Scientist: What surface of the target does this binder cover?

Colleague: The edge and face of a beta sheet, plus nearby loops, on an Lrp/AsnC ligand binding domain-containing protein from Candidatus Nitrosotenuis chungbukensis. All the structures and binding effects here are computed predictions, not laboratory measurements.

Scientist: The target sequence is MSESGPTMFVLISCTDGETGKTIEHLQKISSVKEIRSTDGLYDIIIKVESKTDEEFKHMFNHKIRSLDSIKYTMTLEAIDSTTY

The starting binder, a 94-residue minibinder, is MKKLRKLELVFTVPFEEEKYKKVKEALKEIKKEMKKKGIEVKIEIRKRKEKGNPILRIEKEVVRILDYEKKSKDEIYFPIAELIALYFGKIFNQ

Modelled complex:
């Protein structure tokens, strides 16, 4: 599960008053492993562990970007390198 | 002052003057704000010729910032601040 696929951190900005409902939705997504509330421009950060980049893109586009409650997102792709 | 917790941060960005300025400003603010929280952030900015999403290293954790082209200074600042908070959460939970 978490051993071979990409890990992404997605920061999510929600429409006012929609953070709680958005978190409830995100909790139902099996690839979402951590959810934390944030202060500032973004309201939520999630840690997503997918088996492939394609699985992440499918989930992201269909289960996250599709939500009317989400205004902005930023995706940070974890990479396994110490040379950077 | 007492001993600060230390963090190394390396930000590798495409060399584009407009965006490089935003990154520098965001990273200066990160260093200032983290010091208020007792964290000394040692920052290195690396410039590269190749286009593409920038790379951020926080200690041994490396991330690529997707969709960087359209980000403002604050949209760069807050993700980095949140990743630093997550990084320290991992350390203290070990």
């Amino acid at each position: 599960m978490s051993e071979s696929g990409p890990t992404m951190f997605v920061l999510i900005s929600c429409t006012d008053g929609e953070t709680g409902k958005t978190i409830e939705h995100l909790q139902k997504i099996s690839s979402v492993k951590e959810i934390r509330s944030t202060d500032g421009l973004y309201d939520i950060i999630i840690k997503v562990e997918s088996k492939t980049d394609e699985e992440f893109k499918h989930m992201f586009n269909h289960k996250i970007r599709s939500l009317d409650s989400i205004k902005y997102t930023m995706t940070l792709e974890a990479i396994d390198s110490t040379t950077y | 002052m007492k001993k600060l917790r230390k963090l190394e941060l390396v930000f590798t960005v495409p060399f584009e003057e407009e965006k490089y300025k935003k990154v520098k400003e965001a990273l200066k603010e990160i260093k200032k704000e983290m010091k208020k929280k007792g964290i000394e952030v040692k920052i290195e900015i690396r410039k590269r010729k190749e286009k593409g999403n920038p790379i951020l290293r926080i200690e041994k954790e490396v991330v690529r910032i997707l969709d960087y082209e359209k980000k403002s200074k604050d949209e760069i600042y807050f993700p980095i601040a949140e990743l630093i908070a997550l990084y320290f959460g991992k350390i203290f939970n070990q």

How do they meet?

Colleague: The binder's fourth strand and the loop after it pair with the target's backbone from Thr75 to Ile79. Its second helix lies across target Leu11, Leu41, Tyr42 and Met74.

Scientist: Does R46K/R64K/E75D help or hurt?

Colleague: It is predicted to hurt, and the binder has no reliable placement. Binder Arg64 normally forms a salt bridge with target Glu77, Glu75 touches target Leu41, and Arg46 grazes target Tyr84. The charges are preserved, so reach or shape may matter. The starting design remains the current lead.

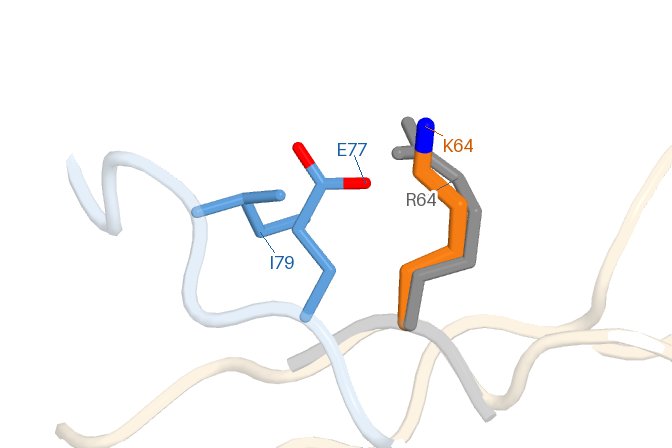
R64K beside target Glu77 and Ile79, with the old side chain gray, the new one orange and target residues blue. Here and below, any dashes link polar atoms that lie close in one sampled model; the text goes by what most predictions agree on, which may be fewer bonds.

Scientist: Is V63L/I65L an improvement on the current lead?

Colleague: Yes, a predicted improvement, and both substitutions carry forward. On the pairing strand, binder Val63 touches target Leu76 and Glu77, whereas the longer Leu63 reaches Phe9, Leu76 and Ala78. Binder Leu65 keeps isoleucine's contacts with target Met74 and Leu76. Better filling of this hydrophobic patch is a plausible reason.

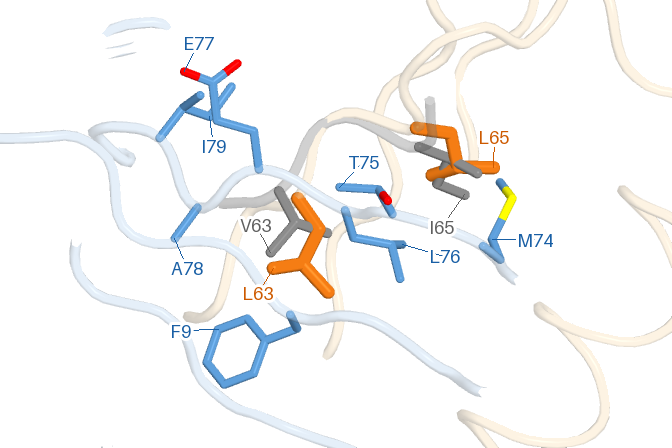
V63L/I65L among target Phe9, Met74, Leu76 and Ala78.

Scientist: What's the binding verdict on L65S/P79E/L86Q?

Colleague: Very unfavorable: much weaker predicted binding, with no dependable arrangement. In the current lead, binder Leu65 covers target Met74 and Leu76, Pro79 meets Tyr42 and Met74, and Leu86 meets Thr38 and Ile45. Burying polar or charged replacements there would probably be costly.

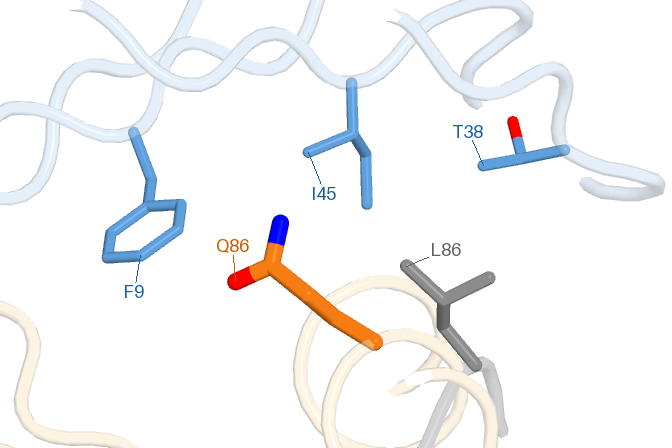
L86Q, laid onto the earlier pose, near target Phe9, Thr38 and Ile45.

Scientist: Does I55M/E82K make it a weaker binder?

Colleague: Yes, weaker in the prediction. Binder Met55, on the third strand, keeps target Tyr84 and adds Ile79. On the helix, Glu82 only skims the target's loop, while Lys82 contacts target Thr38 and hydrogen-bonds to the Asp39 backbone. These gains don't explain the loss.

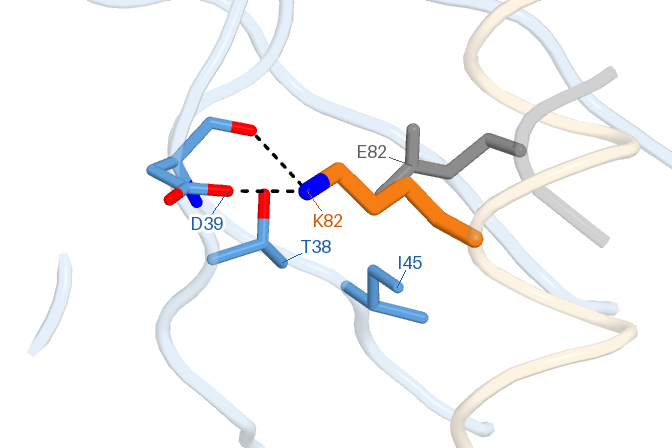
E82K near target Thr38, Asp39 and Ile45, with the old binder laid onto the new pose.

Scientist: Would you estimate that L66M/K90E improves, impairs or maintains binding?

Colleague: It likely impairs it. Binder Met66, just past the pairing strand, retains leucine's contacts with target Thr75 and Glu77. On the helix, Glu90 makes a salt bridge with target Arg36, which Lys90 hardly reaches. The cause is unclear, but a new charge pair evidently guarantees nothing.

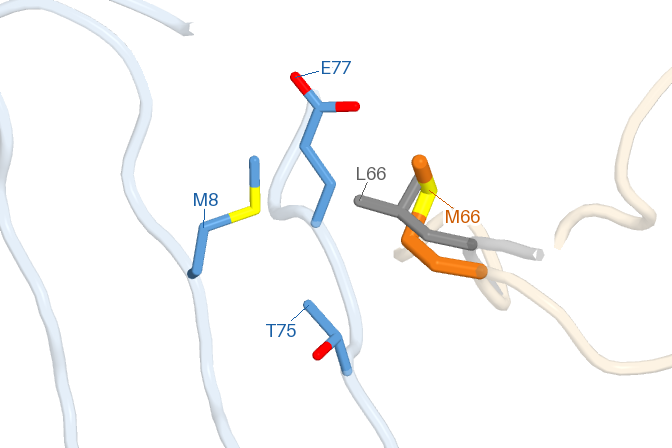
L66M beside target Met8, Thr75 and Glu77.

Scientist: Does E75Q/F78K/L86M help or hurt?

Colleague: It hurts predicted binding. All three sit on the binder's second helix, where position 75 stays marginal. Lys78 loses phenylalanine's contact with target Leu41, and Met86 loses leucine's with target Thr38 and Ile45. Lost hydrophobic cover is the likely cost.

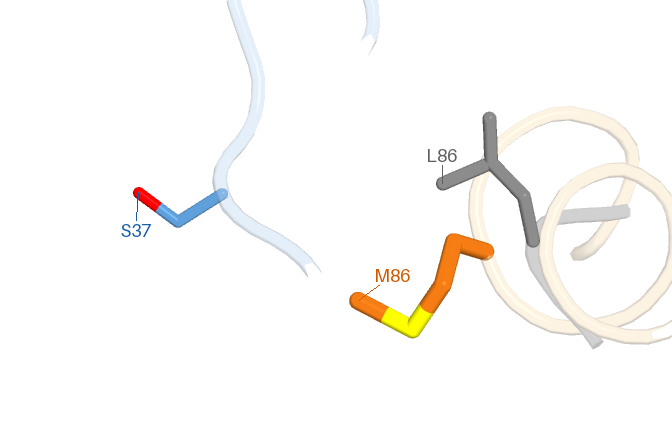
L86M near target Ser37, with the old binder laid onto the new pose.

Scientist: Is I55S/L83F an improvement?

Colleague: No, a predicted step backward. Small, polar Ser55 gives up the binder's isoleucine contact with target Tyr84. On the helix, Phe83 meets target Phe9, where Leu83 meets Leu76. Either change could spoil the fit, although binder Tyr87 gains a hydrogen bond to target Glu34.

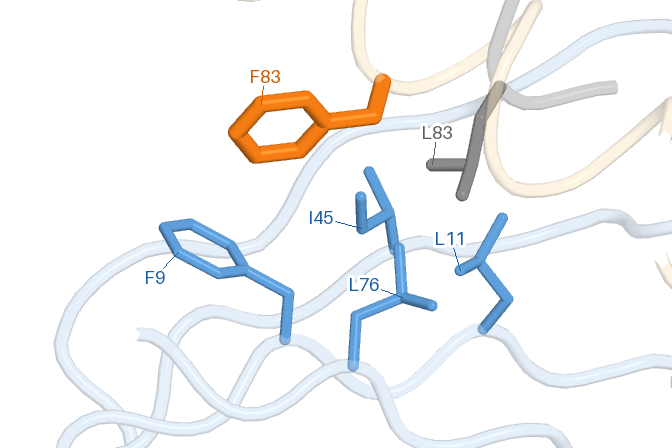
L83F among target Phe9, Leu11, Ile45 and Leu76.

Scientist: What's the verdict on R64W/P79M?

Colleague: Unfavorable, with weaker binding expected. Binder Trp64 keeps the backbone pairing with target Glu77 but cannot form arginine's salt bridge. Binder Met79 keeps target Met74 but trades proline's Tyr42 contact for Leu76. Either loss might be responsible.

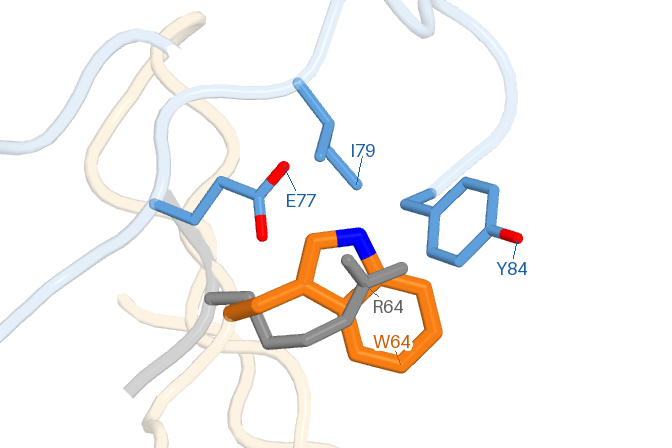
R64W beside target Glu77, Ile79 and Tyr84.

Scientist: Does L63F/R64I/P79F weaken binding?

Colleague: Yes, it is modelled as weaker. Binder Phe63 reaches the same target residues as leucine, but Ile64 forfeits the bridge to target Glu77, and Phe79 loses target Tyr42. Binder Lys71 also drops its hydrogen bond to target Thr73. The first two losses echo the previous mutant, suggesting that hydrophobic bulk cannot replace those interactions.

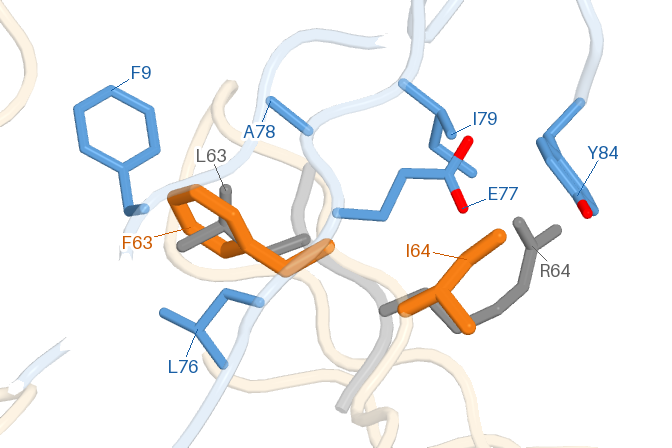
L63F/R64I near target Phe9, Leu76, Glu77, Ala78 and Ile79.

Scientist: What's your estimate for E61M/V62E/L66Q?

Colleague: It likely impairs binding. Binder position 61 has no lasting target contact either way. Glu62 keeps the strand pairing with target Ile79 but loses valine's contacts with Ser81 and Tyr84, and binder Ile55 also leaves Tyr84. Binder Gln66 adds a hydrogen bond to target Glu77. Perhaps a charge beside hydrophobic Ile79 outweighs that gain.

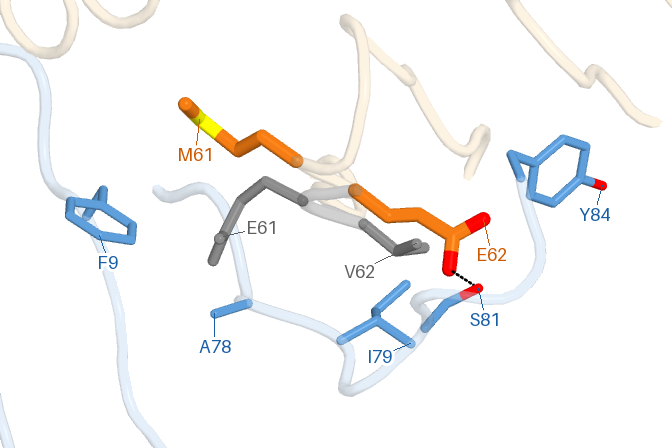
E61M/V62E near target Phe9, Ala78, Ile79, Ser81 and Tyr84.

Scientist: Does V62P/E75Q help or hurt?

Colleague: It helps greatly in the prediction, and this mutant becomes the current lead. Binder Pro62 also loses target Ser81 and Tyr84, so those contacts look dispensable. Its carbonyl can still pair with target Ile79, and its ring may steady the strand. Binder Gln75 goes from glutamate's glancing contact to touching target Leu41 and making a backbone hydrogen bond with Tyr42. Binder Arg57 and Asp67 also gain hydrogen bonds to the target's backbone. Neither substitution can take sole credit.

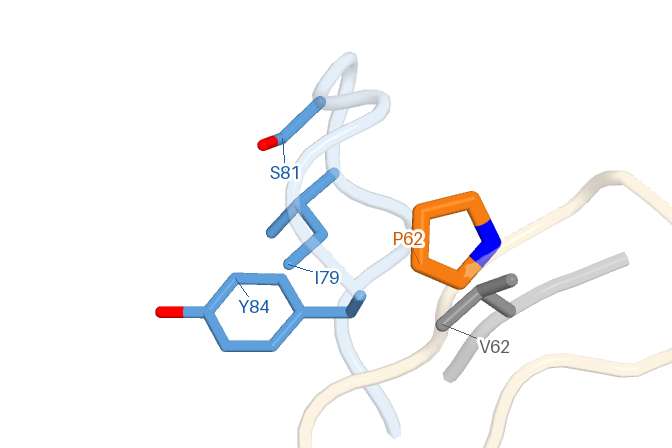
V62P beside target Ile79, Ser81 and Tyr84.

Scientist: Is K51G/F78W an improvement?

Colleague: No, a computed step backward. Binder Trp78 adds target Gly40 to phenylalanine's Leu41 and Tyr42 contacts, but binder Arg57 no longer rests against target Tyr84, and Asp67 loses its bond to target Thr75. Position 51 lies in a binder loop without stable target contact, where glycine might add unhelpful flexibility.

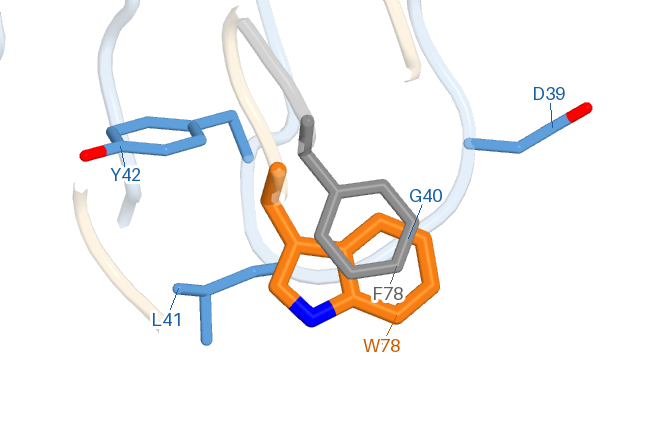
F78W against target Asp39, Gly40, Leu41 and Tyr42.

Scientist: What's the verdict on R46K/R64V/L86M?

Colleague: Strongly unfavorable, with much weaker predicted binding. Binder Val64 preserves the backbone pairing but removes the bridge to target Glu77, which makes it my main suspect. Binder Lys46 loses only faint contact with the target's tail, and Met86 keeps target Arg36 while adding Ile45.

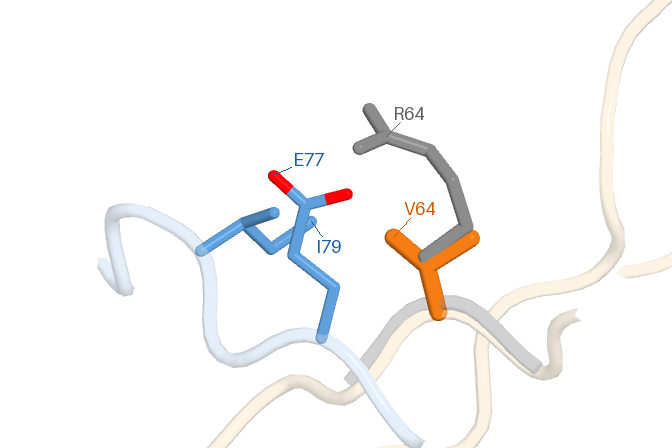
R64V beside target Glu77 and Ile79.

Scientist: Does R64E/Y68W make it weaker?

Colleague: Yes, far weaker as modelled, and the complex is uncertain. Binder Glu64 would face target Glu77, probably turning attraction into repulsion. Binder loop residue Tyr68 only brushes target Met74, and tryptophan's effect there cannot be separated out.

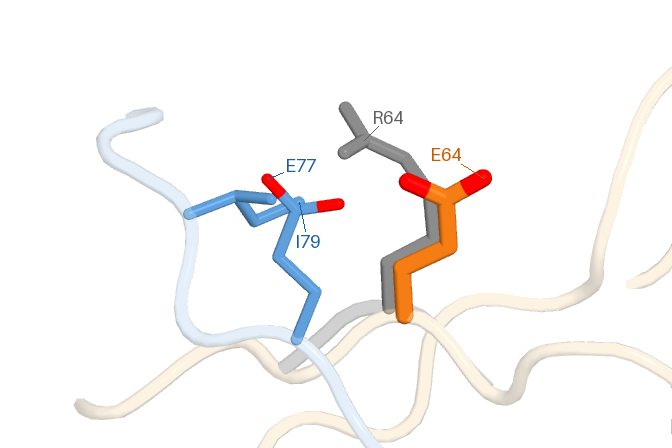
R64E beside target Glu77 and Ile79.

Scientist: Does P62V/P79A improve, impair or maintain binding?

Colleague: It likely impairs it. Binder Val62 recovers target Ser81 and Tyr84, though it may give up useful rigidity. On the helix, Pro79 nestles among target Leu11, Tyr42 and Met74, while Ala79 reaches only Leu11. Alanine probably underfills that site.

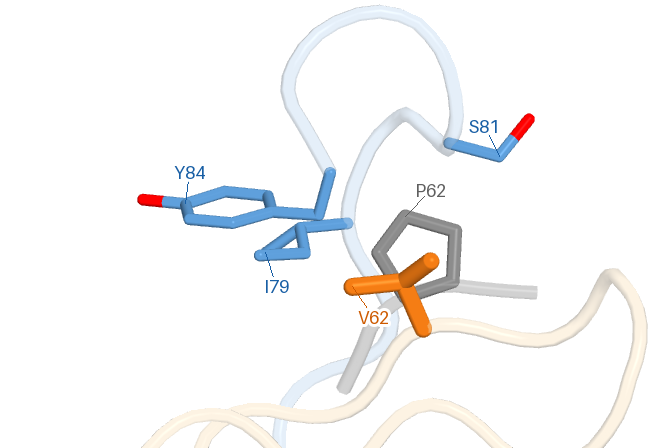
P62V beside target Ile79, Ser81 and Tyr84.

Scientist: Does L63M/R64D/P79D help or hurt?

Colleague: It is predicted to hurt badly, leaving no trustworthy docked structure. Binder Asp64 would confront target Glu77, and Asp79 would put a charge in proline's largely hydrophobic site. Whether binder Met63 could cover target Phe9, Leu76 and Ala78 as leucine does remains unknown.

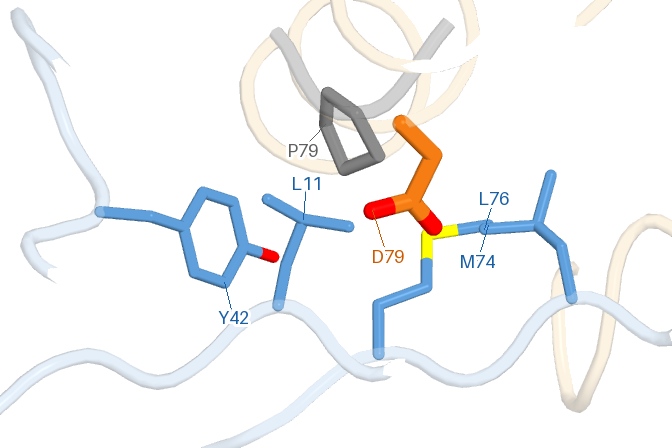
P79D, laid onto the earlier pose, among target Leu11, Tyr42, Met74 and Leu76.

Scientist: Is L65N/Y87L an improvement?

Colleague: No, a large predicted step backward, again without a settled placement. Binder Leu65 lies against target Leu76, while helix residue Tyr87 only grazes target Phe9. Together with the earlier serine mutant, this suggests that position 65 tolerates polar side chains poorly, though neither substitution appears alone.

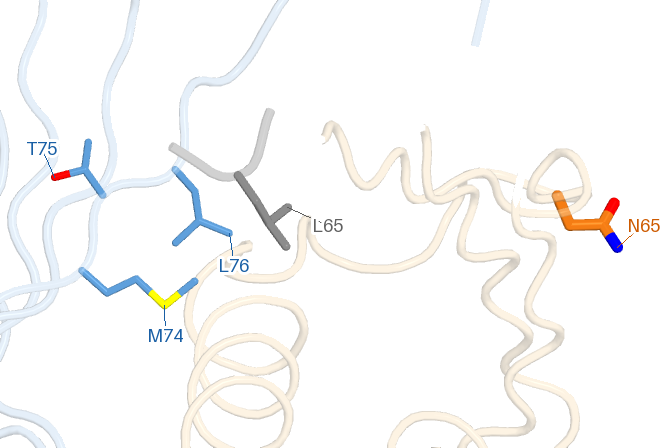
L65N, laid onto the earlier pose, near target Met74, Thr75 and Leu76.

Scientist: What's the verdict on E61L/L65I/E82Q?

Colleague: Favorable: stronger predicted binding, so all three enter the current lead. Binder Leu61 lightly touches target Phe9 and Ala78, and the restored Ile65 keeps target Leu76. Binder Glu82 rests against target Thr38 and Ile45, whereas Gln82 hydrogen-bonds to Thr38 and the backbone of Asp39, Leu41 and Tyr42. An amide both donates and accepts hydrogen bonds, which plausibly suits that loop, though its contribution isn't isolated.

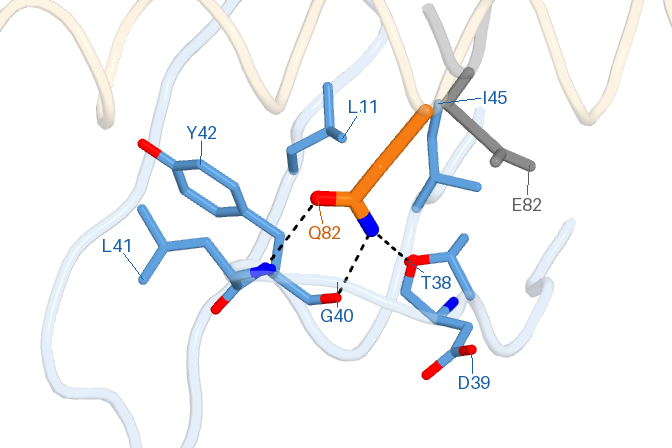
E82Q beside target Thr38, Asp39, Gly40, Leu41 and Tyr42.

Scientist: Does N53D/F78W make it weaker?

Colleague: Not weaker, just about equivalent in the prediction, so the current lead stays. Binder loop position 53 makes no consistent target contact. Binder Trp78 again adds target Gly40, while Gln82 loses its bond to target Leu41. Tryptophan seems tolerated here, so the earlier setback may reflect K51G or the different background.

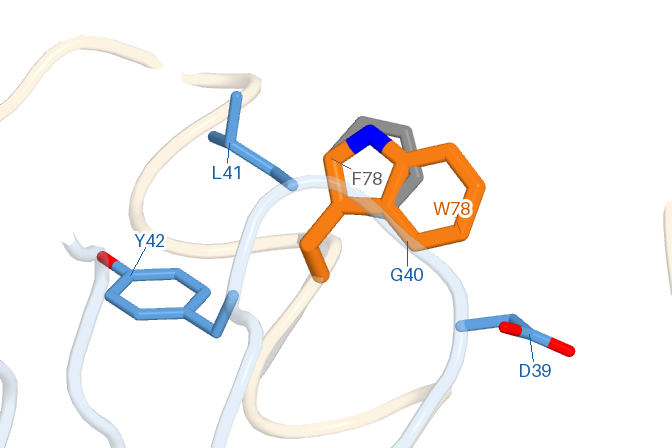
F78W beside target Asp39, Gly40, Leu41 and Tyr42.

Scientist: Which design is best overall?

Colleague: The one carrying E61L/V62P/V63L/E75Q/E82Q relative to the start, with position 65 back at isoleucine. Its predicted binding is far better than the starting design's, and its interface is confidently modelled.

Its sequence is MKKLRKLELVFTVPFEEEKYKKVKEALKEIKKEMKKKGIEVKIEIRKRKEKGNPILRIEKLPLRILDYEKKSKDQIYFPIAQLIALYFGKIFNQ

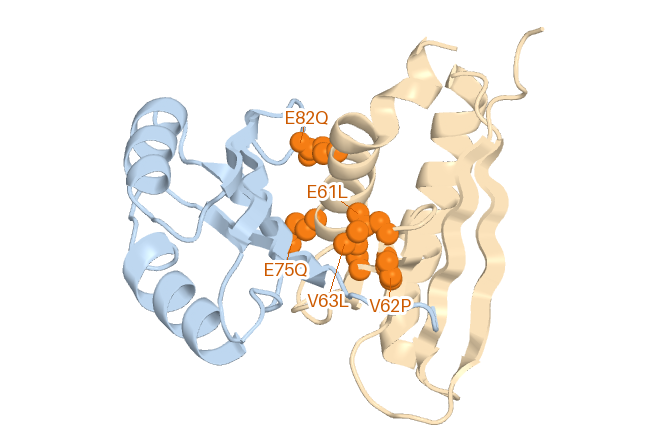
The final complex, with the target pale blue, the binder pale orange and side chains that differ from the start as orange spheres.

Scientist: So what does this target want from a binder?

Colleague: The predictions favor a strand paired with target Thr75, Glu77 and Ile79. Along it, they favor proline at binder position 62, leucine at 63 over target Phe9 and Leu76, arginine at 64 opposite target Glu77, and isoleucine or leucine at 65. Binder Ile55 and Arg57 hold target Tyr84.

On the helix, they favor compact Pro79, an aromatic at 78 against target Leu41 and Tyr42, leucines at 83 and 86, and neutral glutamines at 75 and 82 facing the target's loop.

They argue against replacing binder Arg64, especially with an acid, against polar residues at 65, and against charges at 79. Because the substitutions come in groups, these individual preferences are inferences, and extra contacts alone don't reliably improve predicted binding.